The target was a STAS/SEC14 domain-containing protein from Celeribacter baekdonensis, possibly a single domain of the full protein. The binder was a nanobody of 113 residues.

Target sequence: MIRIDTLNDTALAVTLEGNITSDDIKVVETALEPMLQRPAPYGLMVDLTGFSDFTAGALFEDFRYEMSLIRRWNEFHHMSIVTDRNWVGTWVGMIQPLFPKIEIKLFGPDQRAEARAFAASVTSAPVT

Starting nanobody: QVQLQESGGGLVQPGGSLRLSCAASGTIESRLFLGWYRQAPGKERELVASILFNGITKYAESVEGRFTISRDNVKNTLYLQMNSLKPEDTAMYYCRDFVRDSWGQGTQVTVSS

Backbone model:
């Protein structure tokens, strides 16, 4: 299951709970669409504390969606990840060189307020 | 739960090659983040290579260019191709599922003349 919270016009919080299916990934896609109509940059918070696993269908759907955004990844500037699992830090170390413009920060489960603030701070005021 | 079983270890001469396999079974389809570790006698367990679902890999500096991690998503199998083996590669090799924090029982690799 995935829950979406809107932090502001250019930032979302995504909470993953249990096993994540392809339908759950489509919830994220639908929630991102209004934000992607706003001027960049964007922020994203991902809360993994309740996460168990992805189905193979979810991984395929996520890959498909990520490829549809291949020209826009540099528009995401702040990413916060809430976790208590050590593998997430190792995973971030593997992917960070591929996304040098994304500032990725890890937060503990008792630091959700800080994680939300970091994701939301990507844009303090859009230039109109 | 994911159950992991390694195979393909053995005795090999320096400069030789081995291919390790790790079969994953169980009711979970987690294949997001997998890796190989090794532990030599009297040393700490170290990460040798890791692979993501999308094929992104990372290697320890000591094995880069000699070892290749790969996966077969149809067979749910993780591989480690080890070429140009050296005596310092002698260790017990373990596969790991990072997301589940699951380990195999290990397979011994011994490189000696």

The site on the target combined helical residues, including Leu59, Phe63, Trp87, Thr90, Trp91 and Met94, with loop residues Phe51 to Thr55 and Arg85. All structures and binding outcomes here were computed, and none was measured in an assay. Every substitution was made in the nanobody, on the running best. Numbering is sequential along each chain and follows no antibody scheme.

## Trial 1: CDR1 position 33

With Phe33Tyr, the binder was predicted to bind far less avidly. Its Phe33 had rested against target Thr90, Trp91 and Met94, but the variant could not be placed reliably. Tyrosine adds only a hydroxyl, which suggested that this largely nonpolar patch lacked the room or a polar partner for it. The starting design remained the running best.

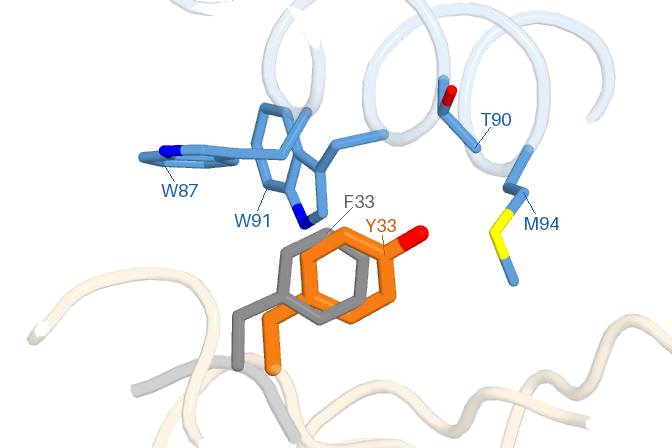
Phe33Tyr beside target Trp87, Thr90, Trp91 and Met94, with the old side chain gray, the new one orange and target residues blue. Dashes in these pictures mark polar contacts in a single prediction; the description keeps to bonds found in a majority of the models.

## Trial 2: CDR2 and CDR3

Ser50Phe + Val99Met + Asp101Tyr was probably much looser than the running best, and was dropped. Binder Ser50 had touched target Met94, while Val99 had lain against target Trp87 and hydrogen-bonded through its backbone to target Arg85. Asp101 had no consistent partner. No credible complex emerged; all three side chains grew, so crowding was plausible, but none could be singled out.

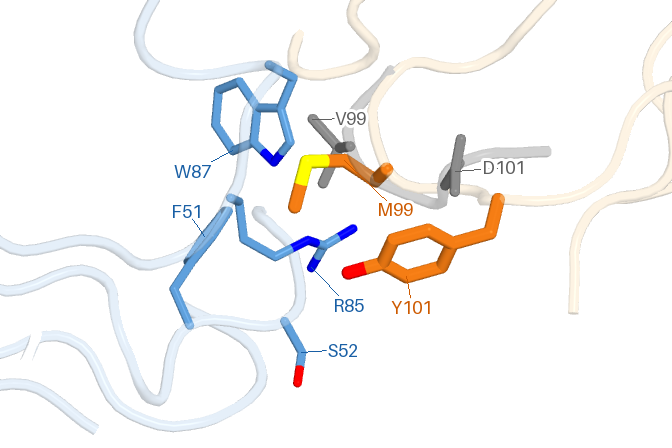
Val99Met + Asp101Tyr, overlaid on the earlier pose, near target Phe51, Ser52, Arg85 and Trp87.

## Trial 3: CDR3 position 98

Modelled with the target, Phe98Glu appeared to be a weaker binder and was not kept. The binder's phenyl ring had leaned on target Trp87, and without it the binding position became uncertain. A carboxylate was presumably a poor replacement beside that broad aromatic surface.

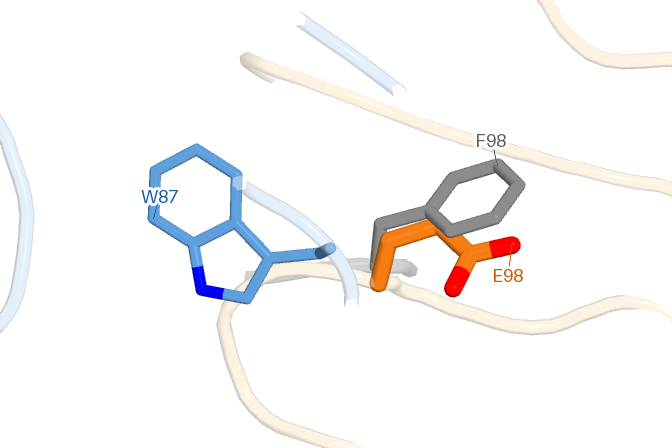
Phe98Glu beside target Trp87.

## Trial 4: CDR2 and CDR3

Against the running best, Leu52Trp + Phe98Arg + Val99Thr lost heavily on predicted affinity and was discarded. Binder Leu52 had covered target Trp91 and Met94, and Phe98 and Val99 had both met target Trp87. The variant had no dependable pose. Extra bulk at 52, charge at 98 or polarity at 99 could each have spoiled a hydrophobic fit.

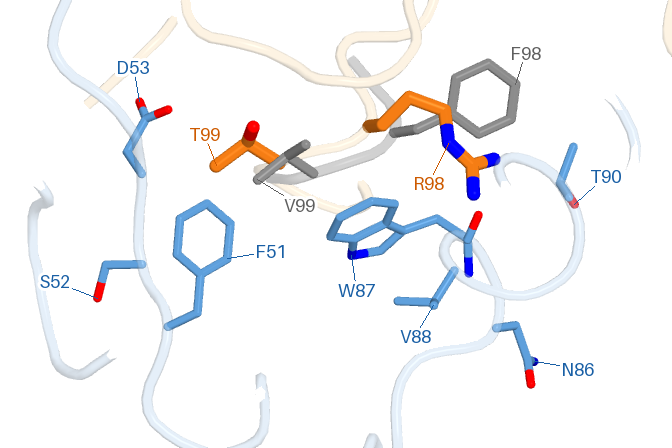
Phe98Arg + Val99Thr, overlaid on the earlier pose, near target Phe51, Asp53, Trp87 and Thr90.

## Trial 5: CDR3 position 98

The calculations indicated that Phe98Trp strongly disfavored complex formation, so phenylalanine stayed. Its contact with target Trp87 gave way to an unresolved binding position. Aromatic character alone seemed insufficient, perhaps because the larger indole did not fit where a phenyl ring had.

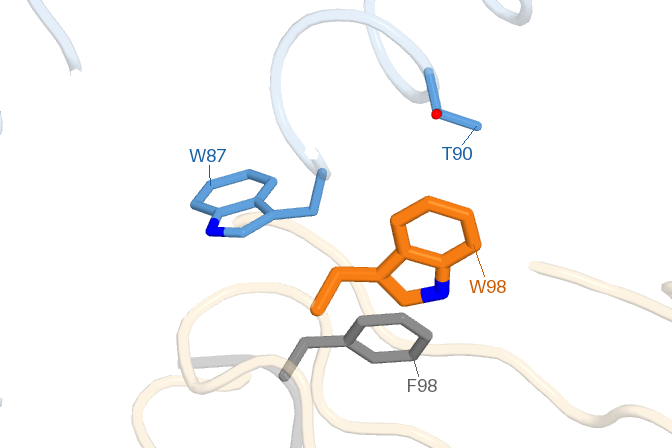
Phe98Trp beside target Trp87 and Thr90.

## Trial 6: CDR1 and CDR3

With Glu29Asn + Leu32Asn + Arg100His, the binder was expected to bind less avidly, and the set was rejected. Binder Glu29 had made no lasting contact, but Leu32 had nestled against target Phe54, Leu59 and Trp87, and Arg100 had formed a salt bridge with target Asp53. No trustworthy pose remained. Asparagine is polar, and histidine is short and mostly uncharged, so the packing, the charge pair or both may have suffered.

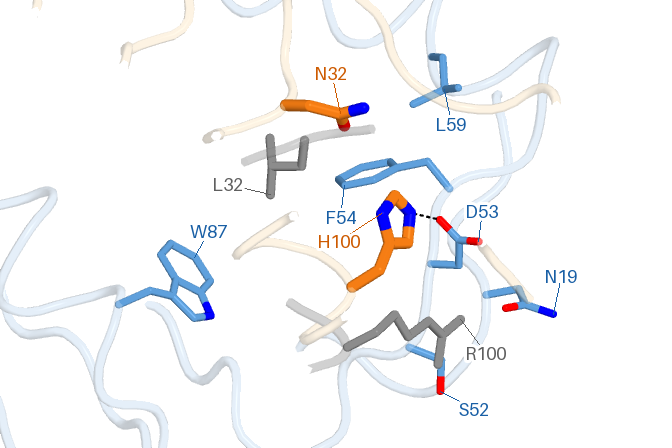
Leu32Asn + Arg100His near target Asp53, Phe54, Leu59 and Trp87.

## Trial 7: CDR1 position 31

Arg31Leu was probably indistinguishable from the running best in predicted binding and was not adopted. Neither side chain engaged the target consistently, which may explain why losing a charge mattered so little. Binder Glu29 gained a contact with target Asp53, without evident benefit.

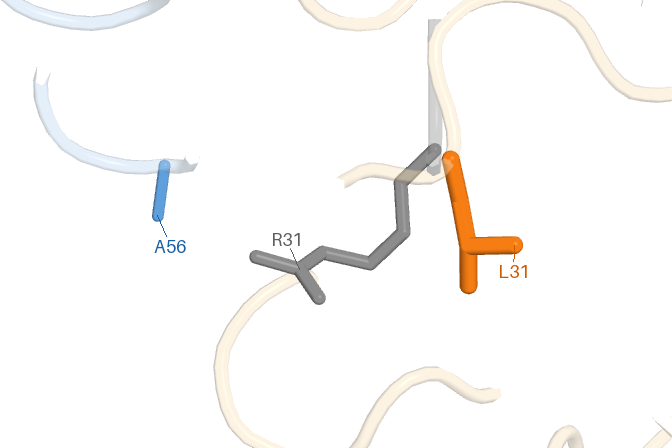
Arg31Leu near target Ala56.

## Trial 8: CDR1 position 30

The modelled Ser30Asn variant seemed a weaker binder, and serine was retained. Binder Ser30 had only grazed target Asp53, yet the variant could not be positioned with confidence. So light a contact did not explain the loss.

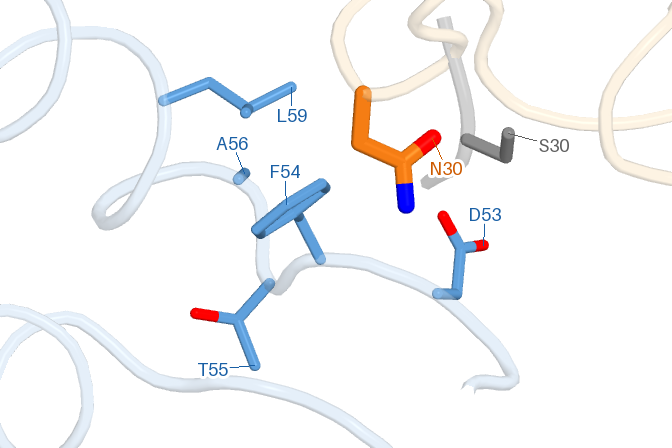
Ser30Asn near target Asp53, Phe54, Thr55, Ala56 and Leu59.

## Trial 9: CDR2 position 52

Leu52Phe lost to the running best on predicted affinity and was set aside. The binder's leucine had fitted against target Trp91 and Met94, whereas phenylalanine yielded no convincing complex. Both are hydrophobic, so size or shape was the likelier problem, consistent with the earlier set containing tryptophan here.

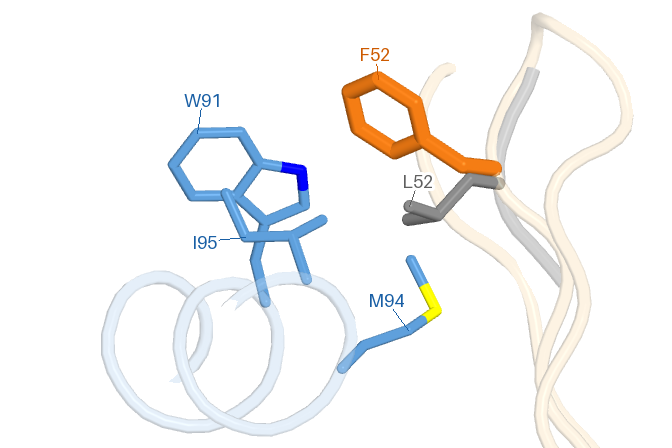
Leu52Phe beside target Trp91, Met94 and Ile95.

## Trial 10: CDR1 position 33

The calculations indicated that Phe33Leu favored complex formation, and it became the running best. Leucine kept the phenylalanine's contacts with target Thr90, Trp91 and Met94, while binder Phe98 newly reached target Thr90. A smaller, still nonpolar side chain may have let the surfaces settle together more closely, a reading that also fitted the tyrosine result.

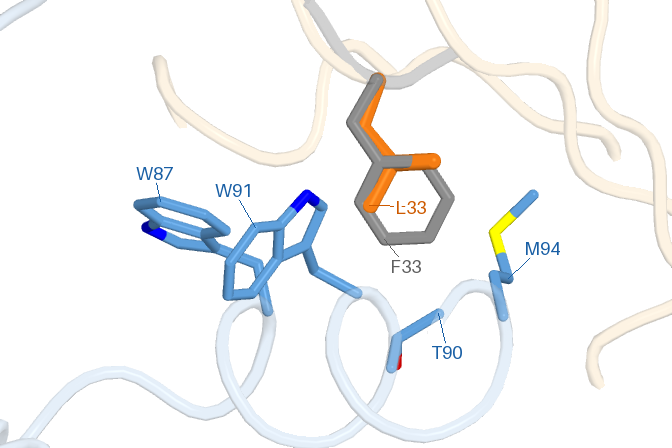
Phe33Leu beside target Trp87, Thr90, Trp91 and Met94.

## Trial 11: CDR3 position 98

With Phe98Glu, now alongside Leu33, the binder was predicted to bind less avidly. Phenylalanine had packed against target Trp87 and Thr90; glutamate merely brushed target Arg85 and Trp87. Binder Ser30 gained a hydrogen bond to target Asp53 but left Ala56, and binder Leu33 and Val99 lost target Trp91 and Phe51, respectively. The ring therefore seemed to support packing beyond its own contacts, and it was kept.

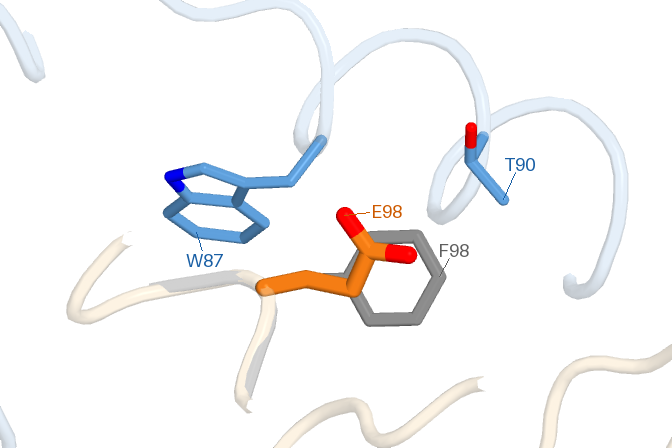
Phe98Glu beside target Trp87 and Thr90.

## Trial 12: CDR2

Ser50Met + Asn54Met + Lys58Tyr was predicted to be much looser than the running best and went no further. Binder Ser50 and Lys58 had both contacted target Met94, and Asn54 had skimmed target Phe63. The variant found no reliable placement. Added hydrophobic bulk did not help here, though the responsible substitution could not be identified.

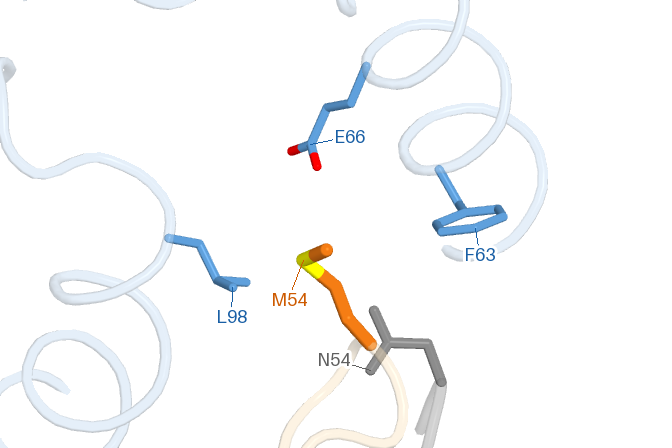
Asn54Met, overlaid on the earlier pose, near target Phe63, Glu66 and Leu98.

## Trial 13: CDR2 position 50

In the model, Ser50Asn appeared to weaken binding and was not carried forward from this trial. Asparagine still touched target Met94, as serine had, but binder Val99 lost its contact with target Phe51. The larger amide may have shifted the binder in this background.

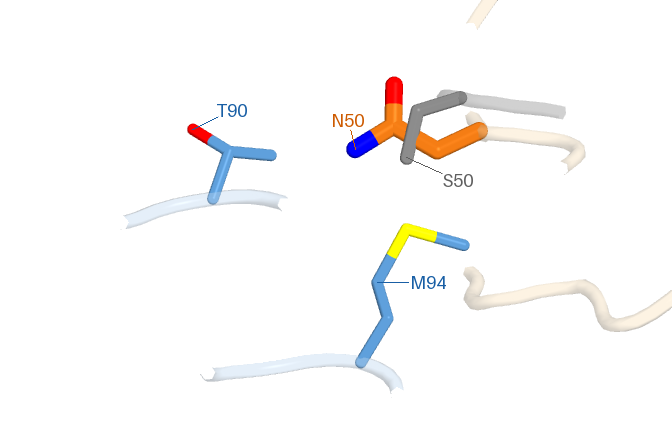
Ser50Asn beside target Thr90 and Met94.

## Trial 14: CDR1 and CDR2

Against the running best, Leu32Phe + Ser50Asn + Leu52Val won on predicted affinity, and all three substitutions were carried forward. In that running best, binder Leu32 had touched target Phe54 and Trp87; Phe32 also reached target Leu59 and Trp91. Binder Asn50 stayed on target Met94, and Val52 preserved the contacts with target Trp91 and Met94. Binder Leu33 and Phe98 both lost target Thr90.

The new ring may have filled the aromatic cluster better while valine eased crowding, but neither was tested alone. Since Ser50Asn had been unfavorable by itself, it was either outweighed or better accommodated here.

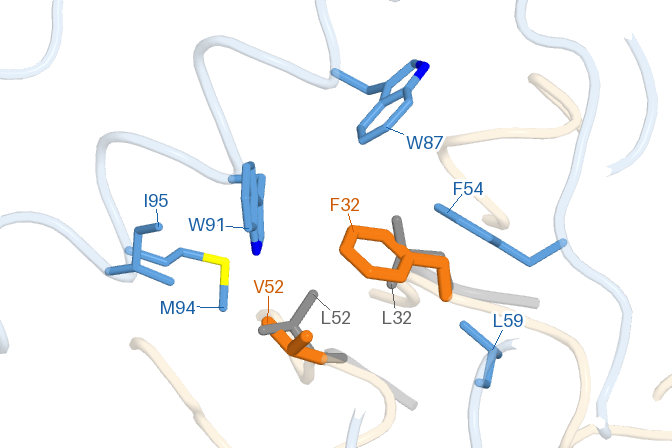
Leu32Phe + Leu52Val among target Phe54, Leu59, Trp87, Trp91, Met94 and Ile95.

## Trial 15: CDR1 and CDR2

The calculations indicated that Phe32Met + Ile51Met + Asn54Gln strongly disfavored complex formation, leaving the running best unchanged. Binder Phe32 had sat among target Phe54, Leu59, Trp87 and Trp91, Ile51 had lightly touched target Met94, and Asn54 had rested on target Phe63. No well-defined complex survived. Trading a rigid ring for a flexible chain was a plausible cause, but the other substitutions could have contributed.

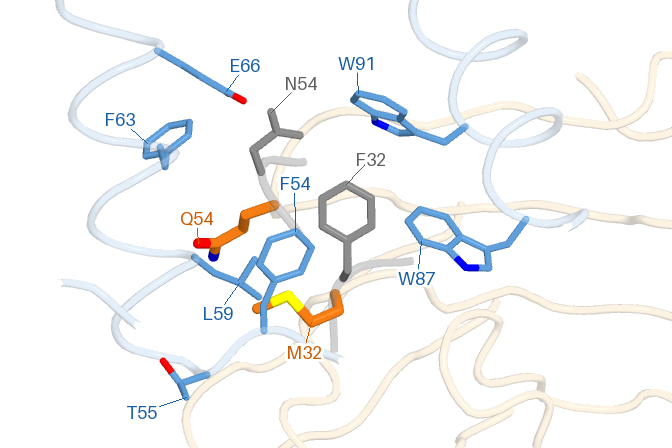
Phe32Met + Asn54Gln, overlaid on the earlier pose, near target Phe54, Leu59, Phe63, Trp87 and Trp91.

## Trial 16: CDR1 position 33

With Leu33Tyr, the binder was expected to bind far less avidly, so leucine stayed. It had lain against target Trp91 and Met94, whereas the tyrosine variant could not be reliably placed. The same outcome in two backgrounds suggested that this spot tolerated a long, polar-tipped ring poorly.

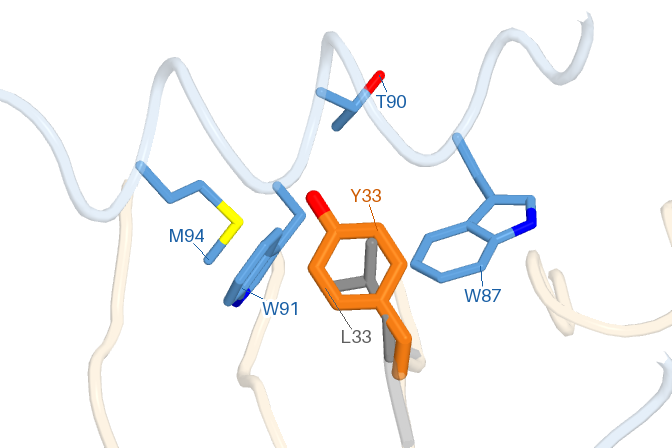
Leu33Tyr, overlaid on the earlier pose, beside target Trp87, Thr90, Trp91 and Met94.

## The best design and the target's preferences

The best design came from trial 14 and carried Leu32Phe + Phe33Leu + Ser50Asn + Leu52Val. It was predicted to bind far better than the start, although confidence in its interface was only moderate.

Final nanobody: QVQLQESGGGLVQPGGSLRLSCAASGTIESRFLLGWYRQAPGKERELVANIVFNGITKYAESVEGRFTISRDNVKNTLYLQMNSLKPEDTAMYYCRDFVRDSWGQGTQVTVSS

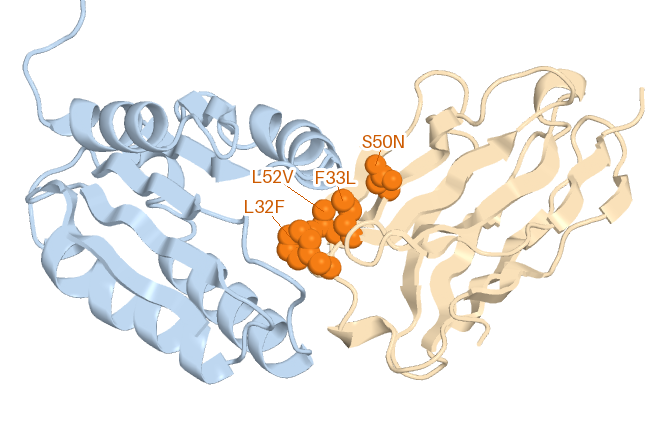
The whole final complex, with the target pale blue, the binder pale orange and side chains differing from the start shown as orange spheres.

The predictions favored closely fitted nonpolar side chains around target Trp87, Trp91 and Met94. The best-supported choices were leucine at binder position 33 and phenylalanine at 98. Phenylalanine at 32 and a compact aliphatic residue at 52 were favored as part of a set, while the case for asparagine at 50 remained uncertain.

In the final model, binder Val99 packed against target Phe51, Asp53 and Trp87 and hydrogen-bonded through its backbone to target Arg85, and binder Arg100 paired with target Asp53. Binder Phe53 covered target Leu59 and Phe63. These looked worth preserving, although none was tested alone.

The predictions argued against tyrosine at binder position 33, aromatic rings at 52, glutamate or tryptophan at 98, and asparagine at 30. Sets that put bulky residues at 50 also fared badly. Overall, they favored matching the shape of this hydrophobic site over simply adding bulk.